# A minibinder interface on a Planctomycetota acyl-CoA thioesterase

Target, acyl-CoA thioesterase from a Planctomycetota bacterium: MTSELPQGVFVHEHTVRFHETDRAGIIYFARVFEYCHIAFEEMLRAIFGGVDTLFRHGTWGMPLVDAKTRYLKPIYLDERLRIELRVARLGRGSVRFAYRVLGPDGTLRAETELTHAIVSMAEFEPQPVPPELRAGLQGLGLVPADAGGE

Starting binder, 93 residues: GERYEIRFGNAVVRVERDGDNGDFHVSFSQSKDPKDLLETFKDLRNFLENSESLELLSESESISPDPLKNLVKVLFALFFFFFSDERFERLSS

Predicted structure:
Amino acid sequence: MTSELPQGVFVHEHTVRFHETDRAGIIYFARVFEYCHIAFEEMLRAIFGGVDTLFRHGTWGMPLVDAKTRYLKPIYLDERLRIELRVARLGRGSVRFAYRVLGPDGTLRAETELTHAIVSMAEFEPQPVPPELRAGLQGLGLVPADAGGE
Amino acid sequence: GERYEIRFGNAVVRVERDGDNGDFHVSFSQSKDPKDLLETFKDLRNFLENSESLELLSESESISPDPLKNLVKVLFALFFFFFSDERFERLSS
Repeated sequence: MTSELPQGVFVHEHTVRFHETDRAGIIYFARVFEYCHIAFEEMLRAIFGGVDTLFRHGTWGMPLVDAKTRYLKPIYLDERLRIELRVARLGRGSVRFAYRVLGPDGTLRAETELTHAIVSMAEFEPQPVPPELRAGLQGLGLVPADAGGE
Repeated sequence: GERYEIRFGNAVVRVERDGDNGDFHVSFSQSKDPKDLLETFKDLRNFLENSESLELLSESESISPDPLKNLVKVLFALFFFFFSDERFERLSS
């Protein structure tokens, strides 16, 4: 059984720390968005070599315009989470990422979708998904290469 | 189940709790028009600076920060991740 090529998943792992949890040792629920955002940040780091240049001097931005999370099971202190990031939709001027947050036992703890619009920072206007971002996503296997390309 | 909705400019945060096993749904949406983003930024900043705690479902057992305020802070940080450092630093202070 091979799932590597058609599925395109970027994996990030996070071990839950003490300050992320309440007195019962369960994470504050907003932390799920943070874990997913870190996975997204690591993906961008893999594509661009770092996020600082994009953040400080980039000519385009990716503001968050939609977010949804379904919390299914508690996440506890010391658990090593597996966050699986995939591209759910690559639109003309937006990208939707889908995340599965898995516990160490393989149990699905949360499902998250984050949708980003692409904005020109010089004109502060919507713009298409930049070619370097599309190419980066393709290079990571998260978006299919055009069938005739390579 | 229970529903909460908060609006800031053109953004909406919704929190819903299923009545059965406590499944928890959070959604955030806002305008894709960048010009509307500035109004959202102003309102969200005001919310974070001036809001009272909003006890969101399980308030009495928790001794931690306001869960809704933390959610809004996280979404705000994600929202402005790609904007100028000047704006982001002001939000983080």

The site comprised a target strand from Val65 to Tyr71, a helical face bearing Phe29, Phe33 and His37, and a largely nonpolar patch around Phe55, Pro63 and Phe124. The binder paired its third strand with the target's and laid its second helix and the following loop alongside. All structures and binding effects were modelled, and none was measured.

## The rim of the interface

Round 1 introduced K35F/D85Q/R87Y. Binder Lys35 had formed a salt bridge with target Glu125, while Asp85 and Arg87 lacked steady contacts. Computed binding went down, and the starting design remained the running best. The variant had no reliable pose from which to read a cause.

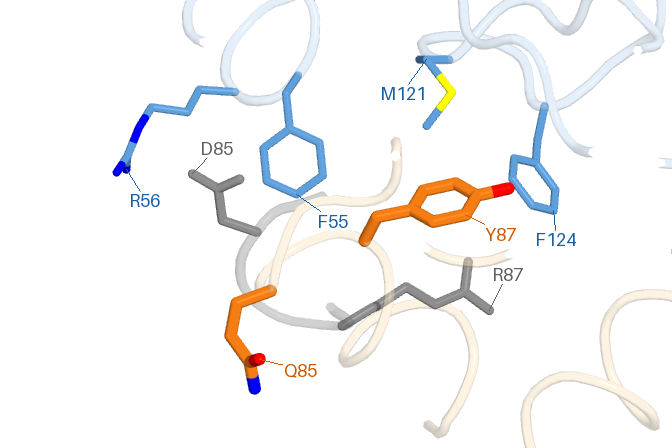
R87Y and D85Q overlaid on the earlier pose near Phe55 and Met121, with old side chains gray, new ones orange and target residues blue. These views use one predicted model apiece and draw its polar contacts as dashes; the text follows the consensus of the predictions, so the two can differ.

In round 2, S29N/P67W/R87V replaced binder Ser29, which grazed target Val65 and Asp66, Pro67, which rested on Phe29, and Arg87 again. Predicted binding hardly moved, so the variant was set aside. Asn29 hydrogen-bonded to target Asp66, Trp67 kept the Phe29 contact and Val87 reached Met121 and Phe124, perhaps offset by binder Val26 leaving Tyr71.

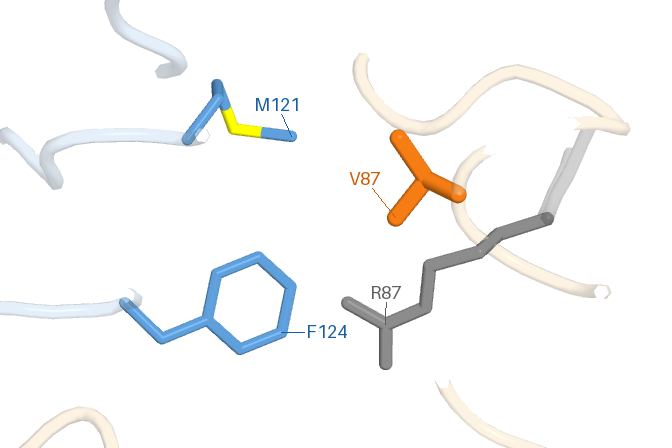
R87V beside target Met121 and Phe124, with the old binder overlaid on the new pose.

Round 3 combined K35H/F79H/F83L. Besides Lys35, it altered two binder phenylalanines touching target Pro63, with Phe83 also reaching Met121 and Phe124. Computed binding was essentially unchanged, and the start was retained. His79 hydrogen-bonded to the target's Leu64 backbone, while His35 and Leu83 made only glancing contacts. The Glu125 salt bridge thus appeared dispensable here.

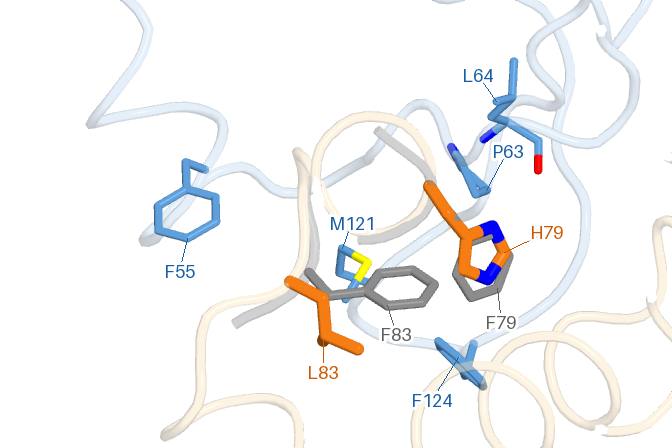
F83L and F79H near target Pro63, Leu64 and Phe124.

## The paired strand and its neighbours

D23I/K32V/K35H, in round 4, changed binder Lys35 together with Asp23, salt-bridged to target Arg70, and Lys32, which lay against Val65. The set was predicted to impair binding severely and was discarded. No dependable pose emerged, although the earlier tolerance of K35H cast suspicion on the other replacements.

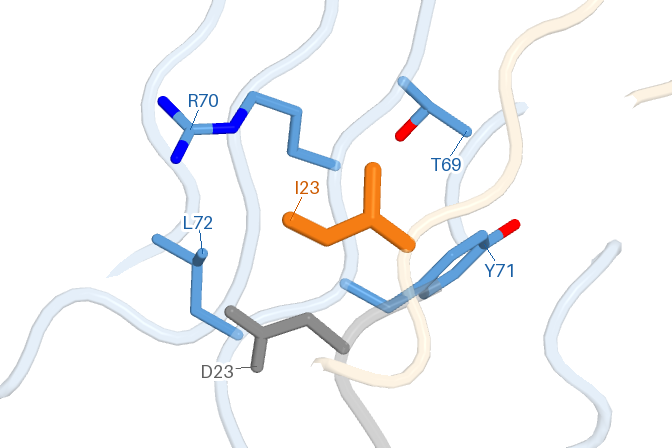
D23I near target Arg70, Tyr71 and Leu72.

Round 5 tested D23V/F28K/K35Y, altering both of those salt-bridging residues and binder Phe28, which covered target Leu64 through Ala67. This variant was expected to be a far weaker binder and was dropped. Its pose was uncertain, but lysine may have been costly against the nonpolar Leu64 and Ala67.

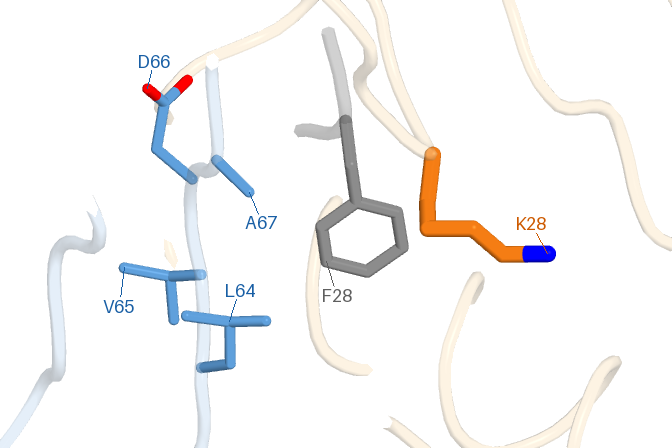
F28K overlaid on the earlier pose beside target Leu64 through Ala67.

## The second helix and the aromatic loop

Round 6 brought K32S/L71R/F82R. Binder Lys32 had touched target Val65, Leu71 had met Phe29, Ala30 and Phe33, and Phe82 had nestled among Phe40, Leu54, Gly61 and Met62. Computed binding fell steeply, leaving the start in place. No convincing pose was found, plausibly because the arginines put charge into hydrophobic surroundings.

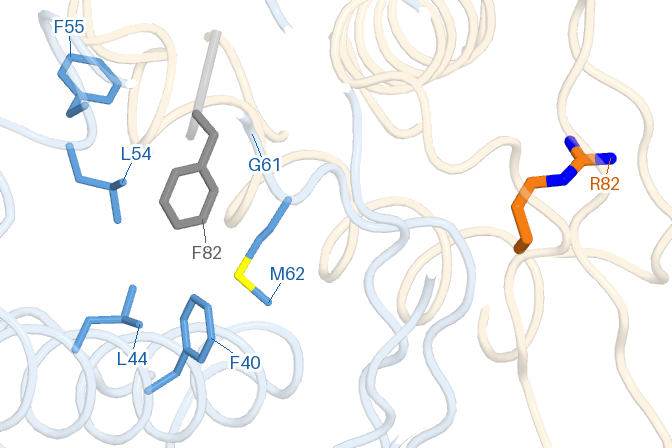
F82R overlaid on the earlier pose among target Phe40, Leu54 and Met62.

In round 7, D23L/V74R/D85P replaced binder Asp23, partner of target Arg70, Val74, which lay on Phe33 and Glu34, and the noncontacting Asp85. The predicted effect was negligible, and nothing was carried forward. Leu23 touched target Tyr71, while Arg74 paired with Glu34 but approached the like-charged Arg31, so attraction and repulsion may have cancelled. Losing the Arg70 salt bridge seemed insufficient to explain rounds 4 and 5.

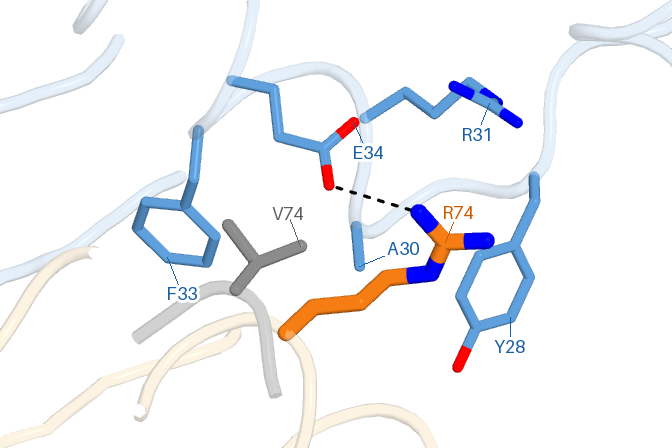
V74R near target Tyr28, Arg31 and Glu34.

Round 8 applied L78I/F82W/R87M to binder Leu78, which touched target His37 and Leu64, Phe82 in its pocket, and the unengaged Arg87. Computed binding went up, making this the running best. Ile78 added target Phe33, and Met87 reached Met121. Trp82 extended to Leu44 and Pro63 and hydrogen-bonded to the Met62 backbone. Its indole, a broad nonpolar ring with a hydrogen-bond donor, probably suited the pocket, although its contribution was not isolated.

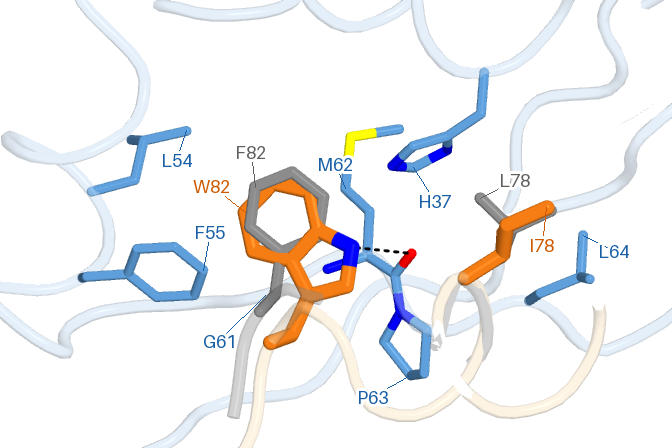
F82W and L78I near target His37, Leu54, Met62 and Pro63.

Round 9 made L71E/F79L/F83R. Binder Leu71 had contacted target Phe29, Ala30 and Phe33, Phe79 had touched Leu64, and Phe83 had spanned Pro63, Met121 and Phe124. The combination was predicted to impair binding and was not kept. Glu71 hydrogen-bonded to the target backbone at Phe29 and Ala30 but left Phe33, which Leu79 now reached, and Arg83 turned toward Phe55 and Arg56. The polar contacts may not have repaid the cost of stripping water from charged groups.

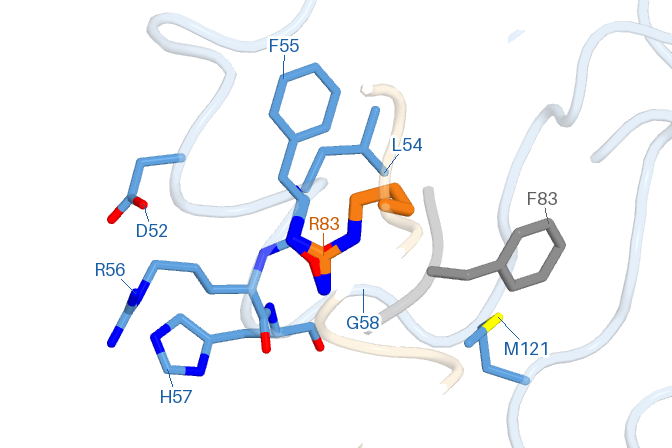
F83R near target Phe55, Arg56 and Met121.

## The target's strand edge and helical face

F28M/L37M/N70D followed in round 10. Binder Phe28 had covered target Leu64 through Ala67, Leu37 had touched Phe124, and Asn70 had only brushed Ala30. Computed binding rose sharply, and the variant became the running best. Asp70 formed a salt bridge with target Arg31, and Met37 met Pro63. Met28 kept only its backbone bond to Ala67, while binder Phe79 gained Val65 and Asp66. Charge pairing and repacking around the slimmer methionine could both have contributed.

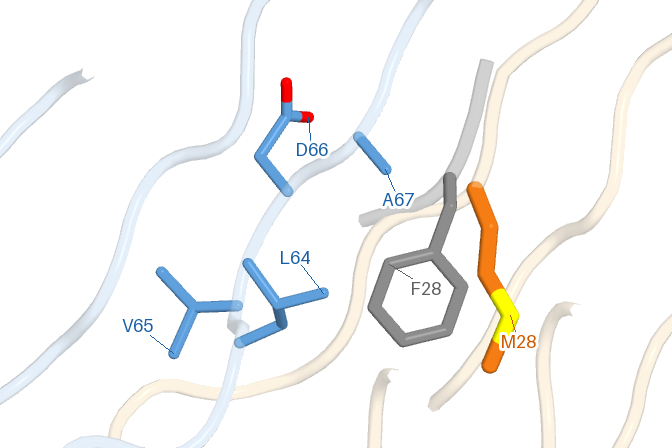
F28M beside target Leu64 through Ala67.

Round 11 introduced H25Q/V26W/I63Y. Binder His25 had leaned on target Arg70, Val26 had touched Phe29 and Phe33 while pairing with the Thr69 backbone, and Ile63 had no steady partner. A much weaker binder was predicted, and the running best stood. Gln25 lost Arg70, Trp26 kept the valine's contacts, and Tyr63 found none. These small differences did not explain so large a fall, though tryptophan may have crowded the strand.

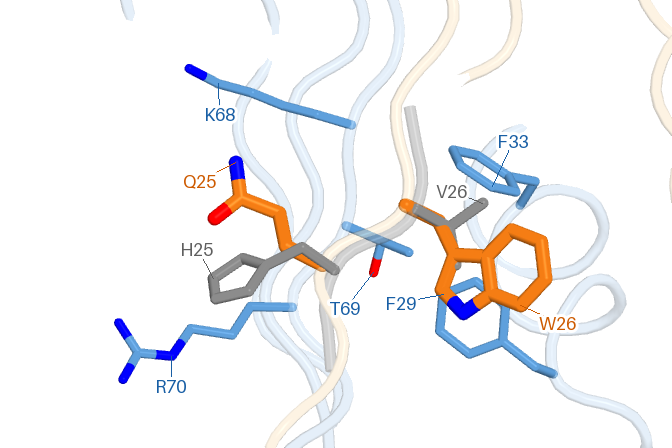
V26W and H25Q near target Phe29, Phe33, Thr69 and Arg70.

In round 12, F24V/K32L/P67Q changed binder Phe24, which lay on target Phe29 and Tyr71, Lys32 on Val65, and Pro67, now on Tyr28. The set was predicted to improve binding and became the running best. Val24 preserved both contacts and the backbone bond to Tyr71, Gln67 met Phe29, and binder Ser29 gained a hydrogen bond to Asp66. Leu32 spanned target Pro63, Val65 and Phe124, a nonpolar surface that likely suited it better than lysine, although binder Pro34 withdrew from that area.

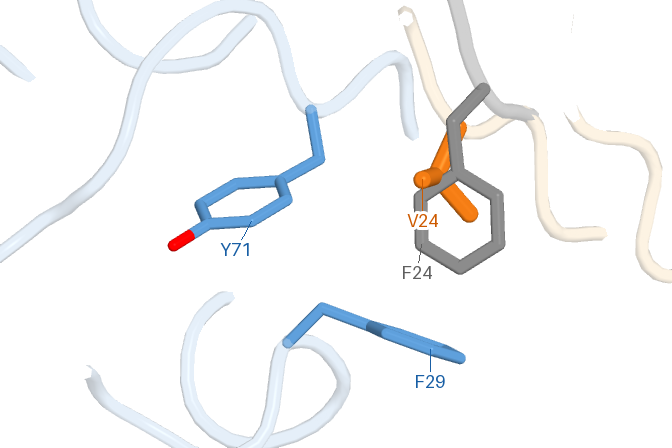
F24V beside target Phe29 and Tyr71.

## Packing around target His37 and Leu64

Round 13 tested D66M/I78E/F79R. Binder Asp66 had touched target Tyr28, Ile78 had fitted between Phe33, His37 and Leu64, and Phe79 had covered Leu64 through Ala67. Computed binding dropped heavily, and the variant was rejected. Met66 stayed on Tyr28, Glu78 hydrogen-bonded to His37 but lost Phe33 and Leu64, and Arg79 made no steady contact. Adjacent charges probably disrupted the nonpolar centre.

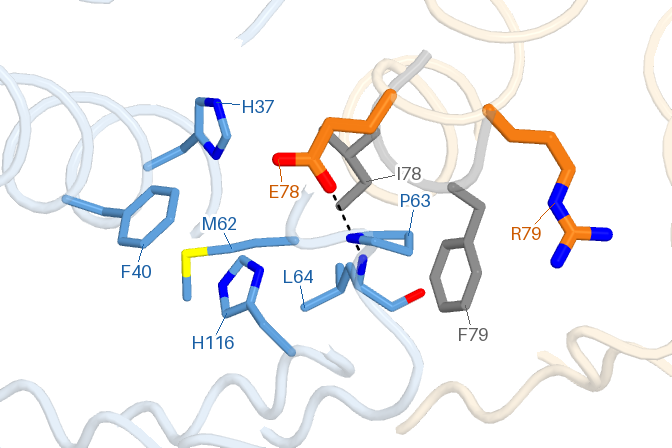
I78E and F79R near target His37 and Leu64, with the old binder overlaid on the new pose.

Q30A/L32I/I78E, in round 14, altered Ile78 again, along with binder Gln30, hydrogen-bonded to the target's Leu64 backbone, and Leu32 on Pro63, Val65 and Phe124. It was expected to be a weaker binder and was not adopted. Ala30 lost that bond, Ile32 exchanged Val65 and Phe124 for Pro126, and Glu78 again bonded to His37 while losing Phe33. Any of these losses could have mattered.

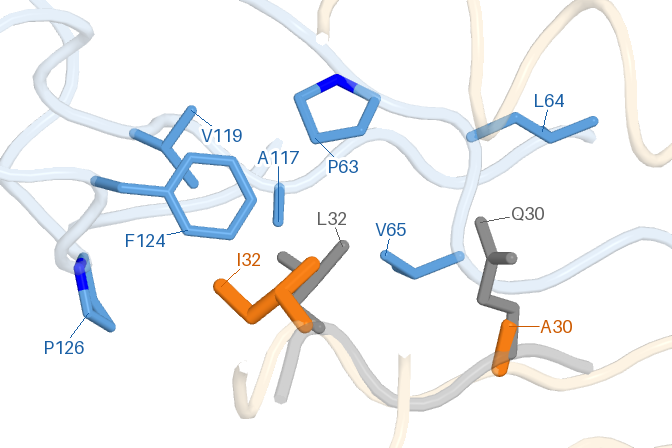
L32I and Q30A near target Pro63, Leu64, Val65 and Phe124.

Round 15 combined S29R/F81L/M87Q. Binder Ser29 had bonded to target Asp66, Phe81 had touched His37, Glu41, Val51 and Phe55, and Met87 had rested on Met121 and Phe124. Computed binding declined, so the running best was unchanged. Arg29 paired with Asp66 but sat near target Lys68, Leu81 retained only Phe55, and Gln87 merely grazed Met121. Reduced packing and local repulsion were plausible causes.

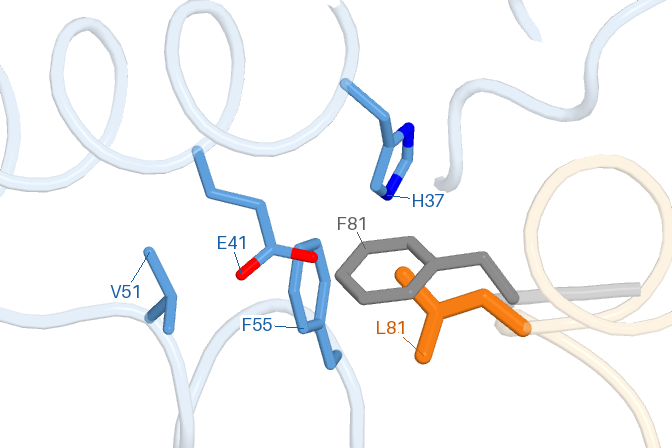
F81L among target His37, Glu41, Val51 and Phe55.

## The surface around target Phe29 and Arg31

Round 16 made R17E/V26W/D70L. Binder Arg17 had skimmed target Phe29, Val26 had contacted Phe29, Phe33 and Thr69, and Asp70 had been salt-bridged to Arg31. The replacements were predicted to impair binding greatly and were discarded. Glu17 had no steady contact, Trp26 lost its packing against Thr69, and Leu70 touched Arg31 without complementing its charge. This second large fall with V26W suggested limited room, though neither round isolated it.

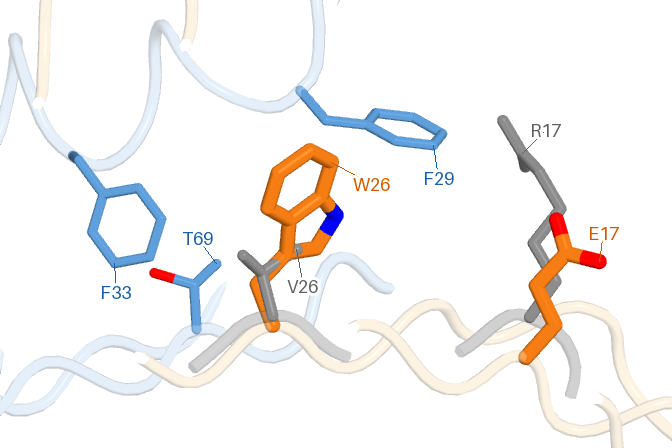
V26W and R17E near target Phe29, Phe33 and Thr69.

## What the target asks of a binder

The best design came from round 12 and carried F24V/F28M/K32L/L37M/P67Q/N70D/L78I/F82W/R87M. It had a confidently modelled interface and was expected to be a far stronger binder than the start.

Final sequence: GERYEIRFGNAVVRVERDGDNGDVHVSMSQSLDPKDMLETFKDLRNFLENSESLELLSESESISPDQLKDLVKVLFAIFFFWFSDEMFERLSS

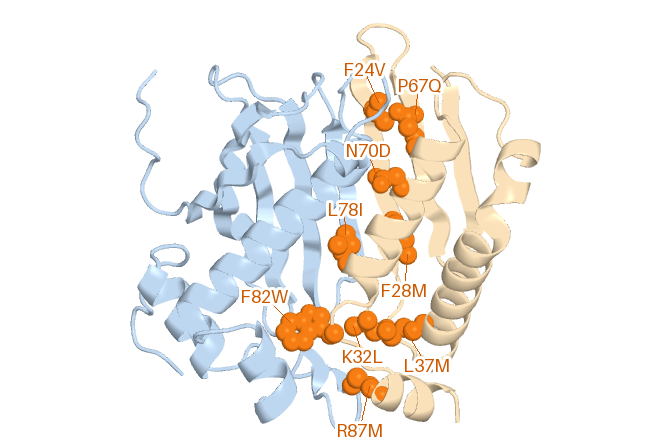
The final complex, with the target pale blue, the binder pale orange and side chains changed from the start as orange spheres.

Because replacements came in groups, individual preferences remained inferences. The predictions favored a strand in which binder positions 24, 26, 28 and 30 paired with the backbone of target Tyr71, Thr69, Ala67 and Val65. Valine suited 24 and 26, methionine 28 and glutamine 30.

They also favored nonpolar binder residues at 71, 78 and 79 against target Phe33 and Leu64, phenylalanine at 81 near His37 and Phe55, and tryptophan at 82 beside the Met62 backbone. Leu32 and Met87 extended this packing to target Phe124, while an acidic residue at binder position 70 complemented Arg31.

The features to avoid were charges at binder positions 28, 71, 78, 79, 82 and 83, tryptophan at 26, and possibly β-branched residues at 23 and 32. Arginines that met both an acid and a base on the target came with no predicted gain.